The target was a Cyclophilin TM1367-like domain-containing protein.

Target sequence: MALTILRTIRPSPTWQDTLISVREGQRVVFDVEEVWSPDMRDQIAWCGADGVYKHAAGDGYLLPGANVGSLVARIGDGPVFAVGARHDIISDHSGTLFLAMNDNPDFNCQAGKVVAQVILFDSA

Starting minibinder sequence: NGEGDPLLTLEEVLEALAELRDNMSDDAERIVRQALRSVQAMGSPALIPVIGMLGSIVKAYDRGGEAPPEDLARYLEEIVRQVERIIREARQ

Computed backbone of the complex, before any changes:
């Protein structure tokens, strides 16, 4: 059986505690809608959870190599991974699901929001 | 610029982008550029995120890059959702 939870995620590189507990081995599916911007002064920075098209983040971002503005996650003490607009995983870690925008923590000109639908399946 | 393609209505933009998302074609660059010009010409603040997202795709084309079709289709999905929402809200 599956549990569906909605979370509004602000366009912030600060990890946001979703209050969703994930267990190792649990399937988690993400479906993320709406748009945000890592830099509201830049007309082309608006994006969905996949981030700014073809604009890979450098060092100093939460997840270098993933698009700037993309939705990223970590589960408990696990590594950061890209979520994007859709993602389907079996978690390798137990713990709280944290979500954030892949942005540089030194910047503060973000706008908008995304809405993540997080679908948790029973651990087999 | 100056491609000669006519400006589209917002509904026509939706149809063109949705069709491109579903049936990626060699015309992708032309369609995206036409959509961007059309949306820019409408002058609506509600369309600022749509203009931004289309603009980032055009910028990638200007750099001579092409994406795998599935990557572009995935990105087009959110643009289509945004245009659908704007049209729906305008109709009430």
């Amino acid at each position: 059986m599956a549990l569906t939870i909605l979370r509004t995620i602000r366009p912030s590189p600060t990890w946001q505690d979703t209050l969703i507990s994930v267990r190792e081995g649990q399937r988690v599916v993400f479906d993320v809608e709406e748009v945000w911007s890592p830099d509201m002064r830049d007309q082309i920075a608006w994006c969905g959870a996949d981030g700014v098209y073809k604009h890979a983040a450098g060092d100093g971002y939460l997840l270098p190599g993933a698009n700037v503005g993309s939705l990223v996650a970590r589960i408990g003490d696990g590594p950061v991974f890209a979520v994007g607009a859709r993602h389907d995983i079996i978690s390798d870690h137990s713990g709280t699901l944290f979500l954030a925008m892949n942005d540089n923590p030194d910047f503060n000109c973000q706008a908008g929001k995304v809405v993540a639908q997080v679908i948790l399946f029973d651990s087999a | 610029n100056g491609e000669g393609d006519p400006l589209l209505t917002l509904e026509e933009v939706l149809e063109a982008l949705a069709e491109l998302r579903d049936n990626m074609s060699d015309d992708a660059e032309r369609i995206v550029r036409q959509a961007l010009r059309s949306v820019q010409a409408m002058g609506s603040p509600a369309l600022i995120p749509v203009i931004g997202m289309l603009g980032s795709i055009v910028k990638a084309y200007d750099r001579g890059g092409e994406a795998p079709p599935e990557d572009l289709a995935r990105y087009l999905e959110e643009i289509v959702r945004q245009v659908e929402r704007i049209i729906r809200e305008a109709r009430q």

All structures and outcomes described here are computational predictions, not laboratory measurements.

## Mutant 1: Y75N

The starting design served as the first incumbent. Y75N replaced a tyrosine in binder helix 4 that lay against target D50 and Y53 and hydrogen-bonded to the backbone of G51. The modelled interaction was essentially unchanged, and the change was not kept. Asparagine retained only the contact with target Y53, which suggested that the tyrosine's hydrogen bond brought little net benefit.

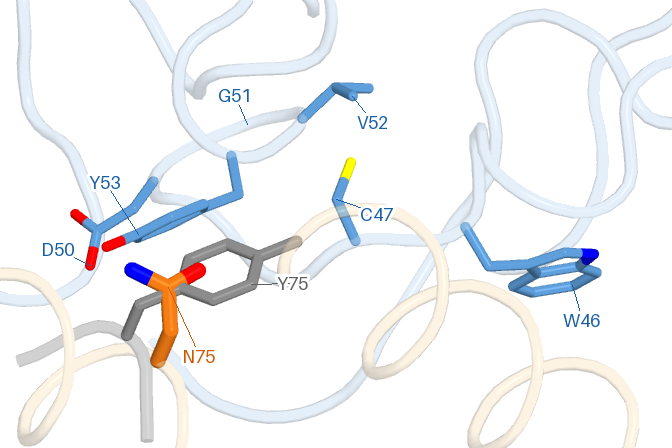
Y75N near target D50, G51 and Y53, with the old side chain in gray, the new one in orange and target residues in blue. Here and below, any dashes link polar atoms that lie close in one sampled model; only those that persist from model to model count as bonds in the text.

## Mutant 2: E78L

Binder E78, in helix 4, touched target E34 and V35 and hydrogen-bonded to the E34 backbone. Changing it to leucine left the predicted strength about the same, so the incumbent stayed. L78 met target G48, D50 and A85 instead, while binder R85 gained a salt bridge to target E34. These gains may have offset the lost contacts, which included those with target K54.

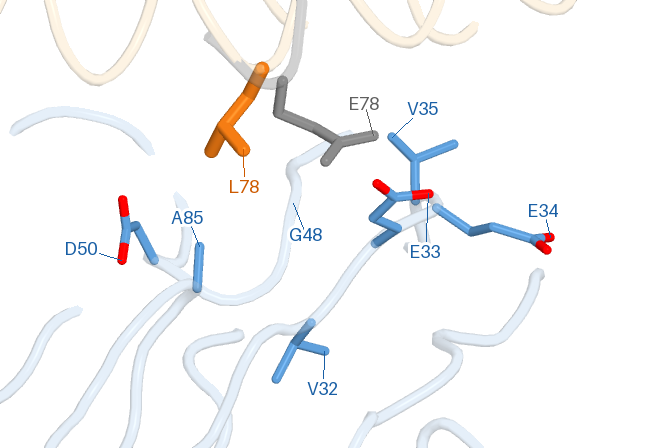
E78L with target E34, V35, G48, D50 and A85.

## Mutant 3: E78R

E78R reversed the charge of the same binder glutamate beside target E34 and V35. The modelled interaction became neither stronger nor weaker, and glutamate was retained. Arginine formed a salt bridge with target E33, hydrogen-bonded to the V32 backbone and touched A85. The position appeared tolerant because different side chains could find different partners.

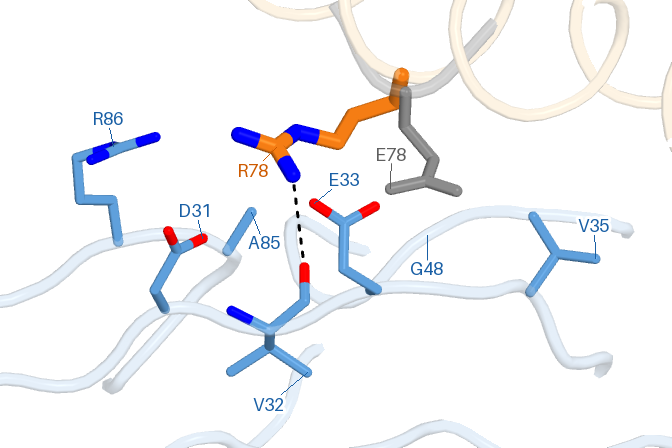
E78R with target V32, E33 and A85.

## Mutant 4: I57K

I57K placed a lysine in binder helix 3, where isoleucine had rested against target Y53. The modelled interaction became far weaker, and the mutant was discarded. The binder could not be placed reliably on the target, so no new contacts could be assigned. A charged side chain probably suited this spot poorly, either beside the aromatic ring or within the binder's own fold.

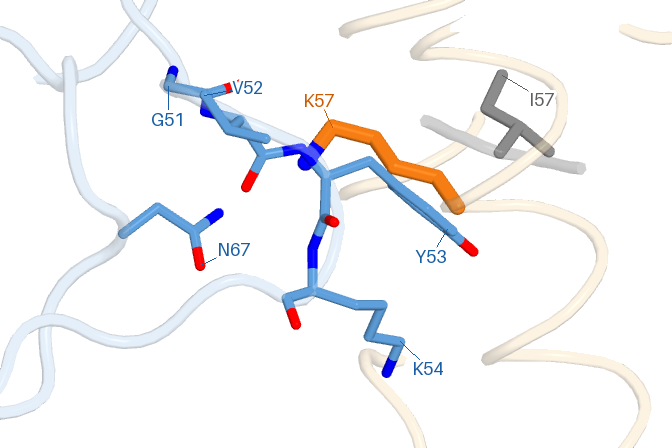
I57K laid onto the earlier design's pose, near target V52, Y53 and K54.

## Mutant 5: A67L

A67, in a binder loop, only grazed target Y53 and K54. Enlarging it to leucine made no appreciable difference to the modelled interaction, and alanine stayed. L67 made fuller contact with target Y53, but binder L72 lost its own contact there, and binder R74 lost some of its hold on target D50 and R86. The change seemed to redistribute contact without adding to it.

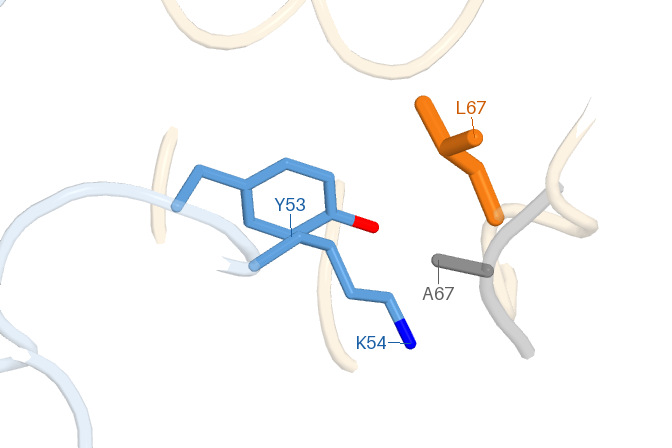
A67L beside target Y53 and K54.

## Mutant 6: R74Y

R74Y replaced an arginine in binder helix 4 that formed a salt bridge with target D50 and hydrogen-bonded to the backbone of R86, close to that residue's positive charge. Predicted strength held steady, leaving the incumbent in place. Tyrosine only brushed target D50. Relief of charge repulsion may have compensated for the lost polar contacts.

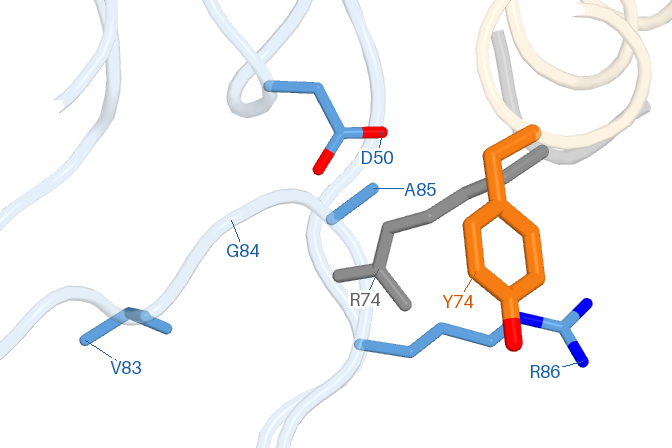
R74Y with target D50, A85 and R86.

## Mutant 7: Q82M

Binder Q82, which lay against target V35 from helix 4, was changed to methionine. The mutant matched the incumbent in modelled strength and was not adopted. M82 kept the contact, suggesting that either side chain could cover the valine. Elsewhere, binder E77 gained a salt bridge to target R86, and binder E78 moved its hydrogen bond from the backbone of target E34 to that of D50, without net benefit.

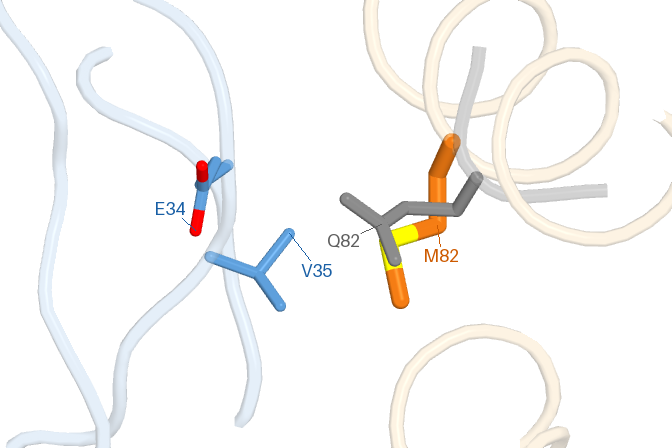
Q82M beside target E34 and V35.

## Mutant 8: E77D

E77D shortened an acidic side chain in binder helix 4 that had made only marginal contact with target R86. The modelled interaction became far stronger, and this mutant became the incumbent. D77 formed a salt bridge with target R86, while binder E78 settled against target G48 and hydrogen-bonded to the backbones of A49 and D50. Contacts with target K54 and the R86 backbone were lost.

The shorter, less flexible aspartate may have held its charge in a better position. A salt bridge alone was an incomplete explanation, since glutamate had formed one in Q82M without improving the design.

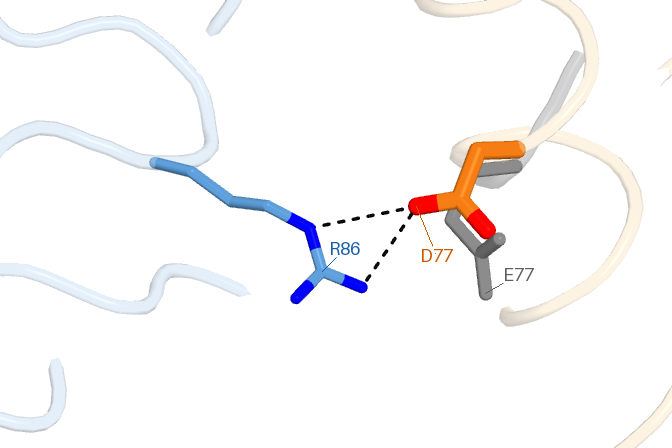
E77D beside target R86.

## Mutant 9: A67L

A67L was next made in the E77D incumbent, again replacing the loop alanine that skimmed target Y53 and K54. Little changed in the strength of the modelled interaction, and leucine was not carried forward. It now lay against both target residues, but binder L72 again lost target Y53, suggesting a similar trade. Binder E78 also lost its hydrogen bond to target A49.

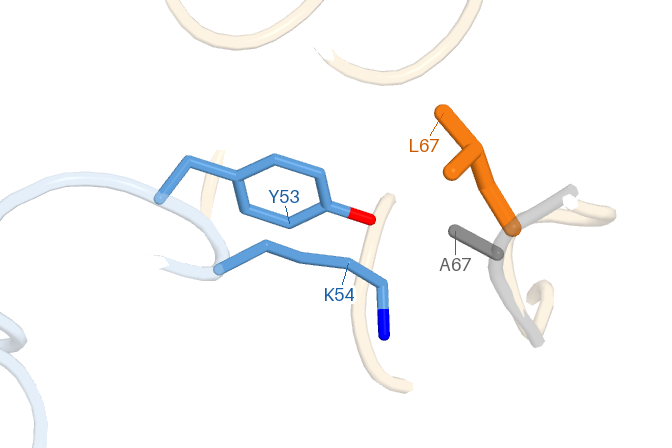
A67L with target Y53 and K54.

## Mutant 10: D71M

Binder D71, in helix 4, had no persistent contact with the target. Replacing it with methionine made the modelled interaction much weaker, so aspartate was kept. M71 reached target Y53, and contacts with target K54 and R86 appeared elsewhere. The bond from binder E78 to target A49 was lost, but the previous mutant had tolerated that loss. The contacts therefore did not explain the decline; aspartate may have helped stabilize the binder's own helix.

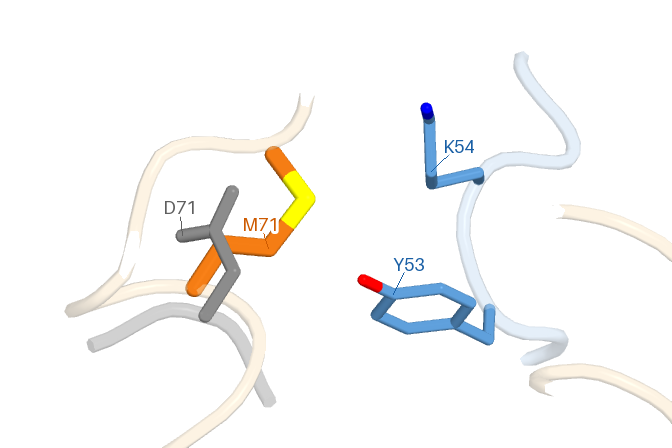
D71M near target Y53 and K54.

## Mutant 11: M53F

M53F introduced an aromatic ring into binder helix 3, where methionine had fitted against target V35, W46 and C47. The modelled interaction weakened, and the change was dropped. Phenylalanine kept target V35 and C47 but exchanged W46 for G48. The flexible methionine probably followed this surface better than a rigid ring could.

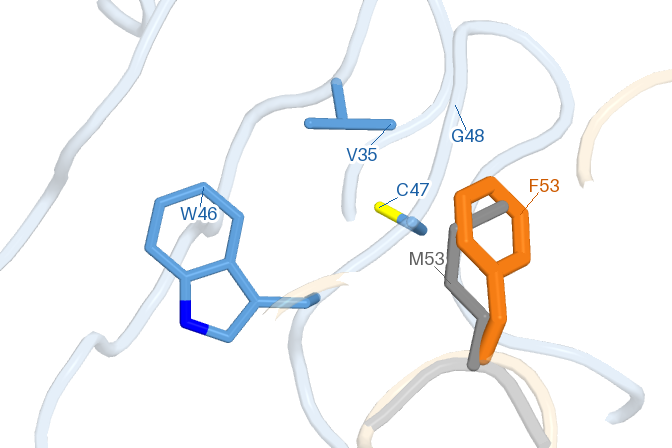
M53F with target V35, W46, C47 and G48.

## Mutant 12: R74N

In the incumbent, binder R74 still touched target D50 and formed a salt bridge with it. Substituting asparagine gave a weaker modelled interaction, and arginine stayed. N74 made no lasting target contact. Losing the salt bridge may have contributed, although R74Y had lost it without penalty in the starting design. Either tyrosine's bulk had compensated, or the bridge mattered more after E77D.

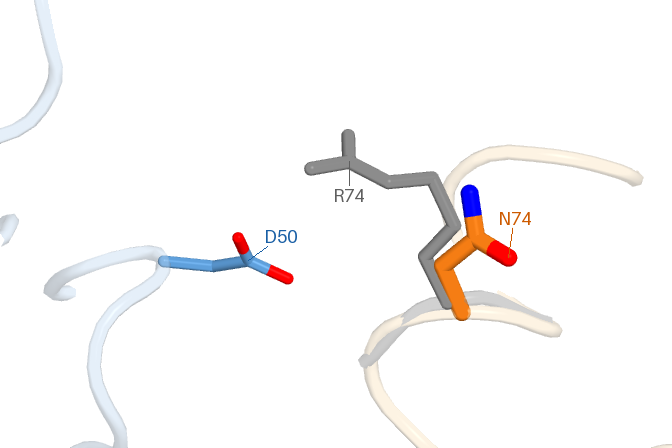
R74N near target D50.

## Mutant 13: G55S

G55S added a small polar side chain to binder helix 3, where glycine had scarcely reached target I44. The predicted strength stayed level, and the incumbent was retained. Serine rested against target I44, and neighbouring binder S56 hydrogen-bonded to that residue's backbone. There appeared to be room for serine, but the added contacts brought no evident advantage.

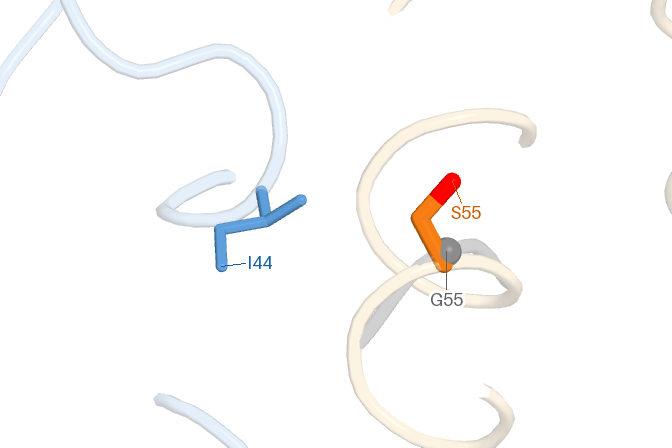
G55S beside target I44.

## Mutant 14: P68D

Binder P68, a loop residue in slight contact with target K54, was changed to aspartate. The modelled interaction grew stronger, making P68D+E77D the incumbent. D68 had no consistent target partner, and no other contacts changed, so direct contact did not account for the gain. Altered loop flexibility or longer-range attraction to target K54 remained possible explanations.

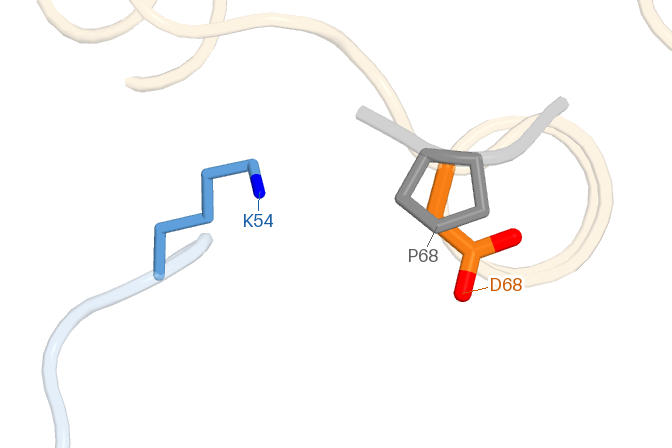
P68D near target K54.

## Mutant 15: R81H

R81H replaced an arginine in binder helix 4 that formed salt bridges with target D31 and E33 while lying near the positive charge of target R86. A weaker modelled interaction resulted, and the change was rejected. Histidine made only glancing contact with target E33. Being shorter and mostly uncharged, it probably could not engage the acidic pair on the target's strand.

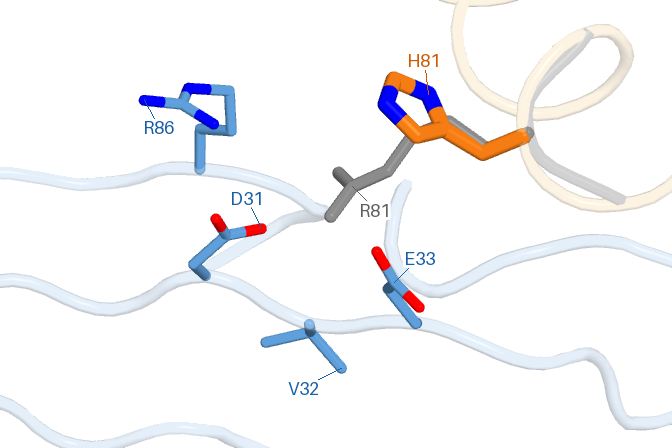
R81H with target D31, E33 and R86.

## Mutant 16: Y75H

Binder Y75 now lay against target D50 and Y53 and hydrogen-bonded to N67 and the D50 backbone. With histidine in its place, the modelled interaction strengthened, and the mutant became the incumbent. H75 stayed against target D50 and Y53 without those hydrogen bonds. A smaller ring may have fitted more comfortably while preserving the D50 contact that asparagine had lost, although Y75N was tested only in the starting design.

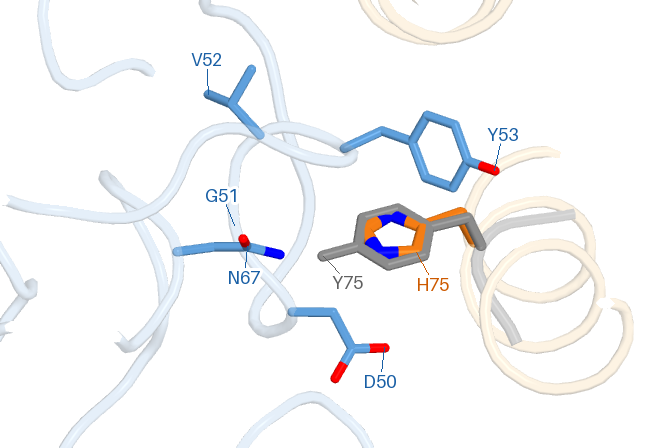
Y75H with target D50, Y53 and N67.

## The final design

The best design in the series was P68D+Y75H+E77D. Its interface was predicted with confidence, and its modelled interaction was far stronger than that of the start.

Final sequence: NGEGDPLLTLEEVLEALAELRDNMSDDAERIVRQALRSVQAMGSPALIPVIGMLGSIVKAYDRGGEADPEDLARHLDEIVRQVERIIREARQ

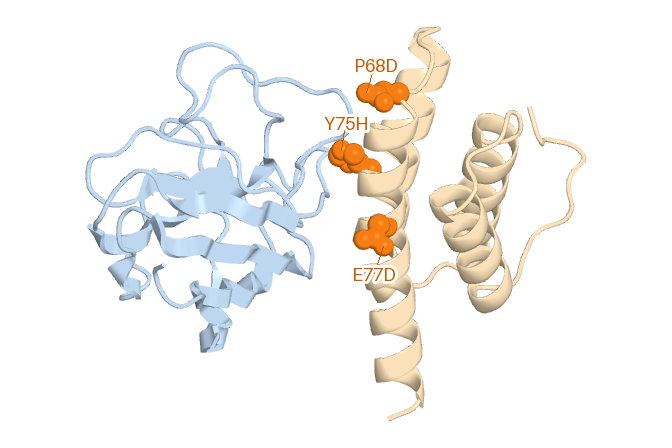
The final complex, with the target in pale blue, the binder in pale orange and the side chains changed by P68D+Y75H+E77D as orange spheres.

## What the predictions favored

The predictions favored nonpolar contacts from binder helix 3: P49 against target V35 and W46, a flexible M53 against target V35 and C47, and I57 and A60 against target Y53. Of these binder positions, only 53 and 57 were varied. In helix 4, the preferred residue at 75 was a compact histidine beside target D50 and Y53.

The rest of helix 4 relied largely on complementary charges, with a short acid at 77 facing target R86 and a long, positive arginine at 81 reaching target D31 and E33. Binder R85, which was not varied, paired with target E34. Binder E78 hydrogen-bonded to the target backbone at A49 and D50, though it had been replaceable in the starting design. Aspartates were also favored at binder positions 68 and 71, despite lacking stable target contacts.

The predictions argued against lysine at binder position 57, phenylalanine at 53, methionine at 71, asparagine at 74 and histidine at 81. Extra contact from binder positions 55 or 67 gave no predicted benefit, suggesting that side-chain fit and charge placement mattered more than simply touching more of the target.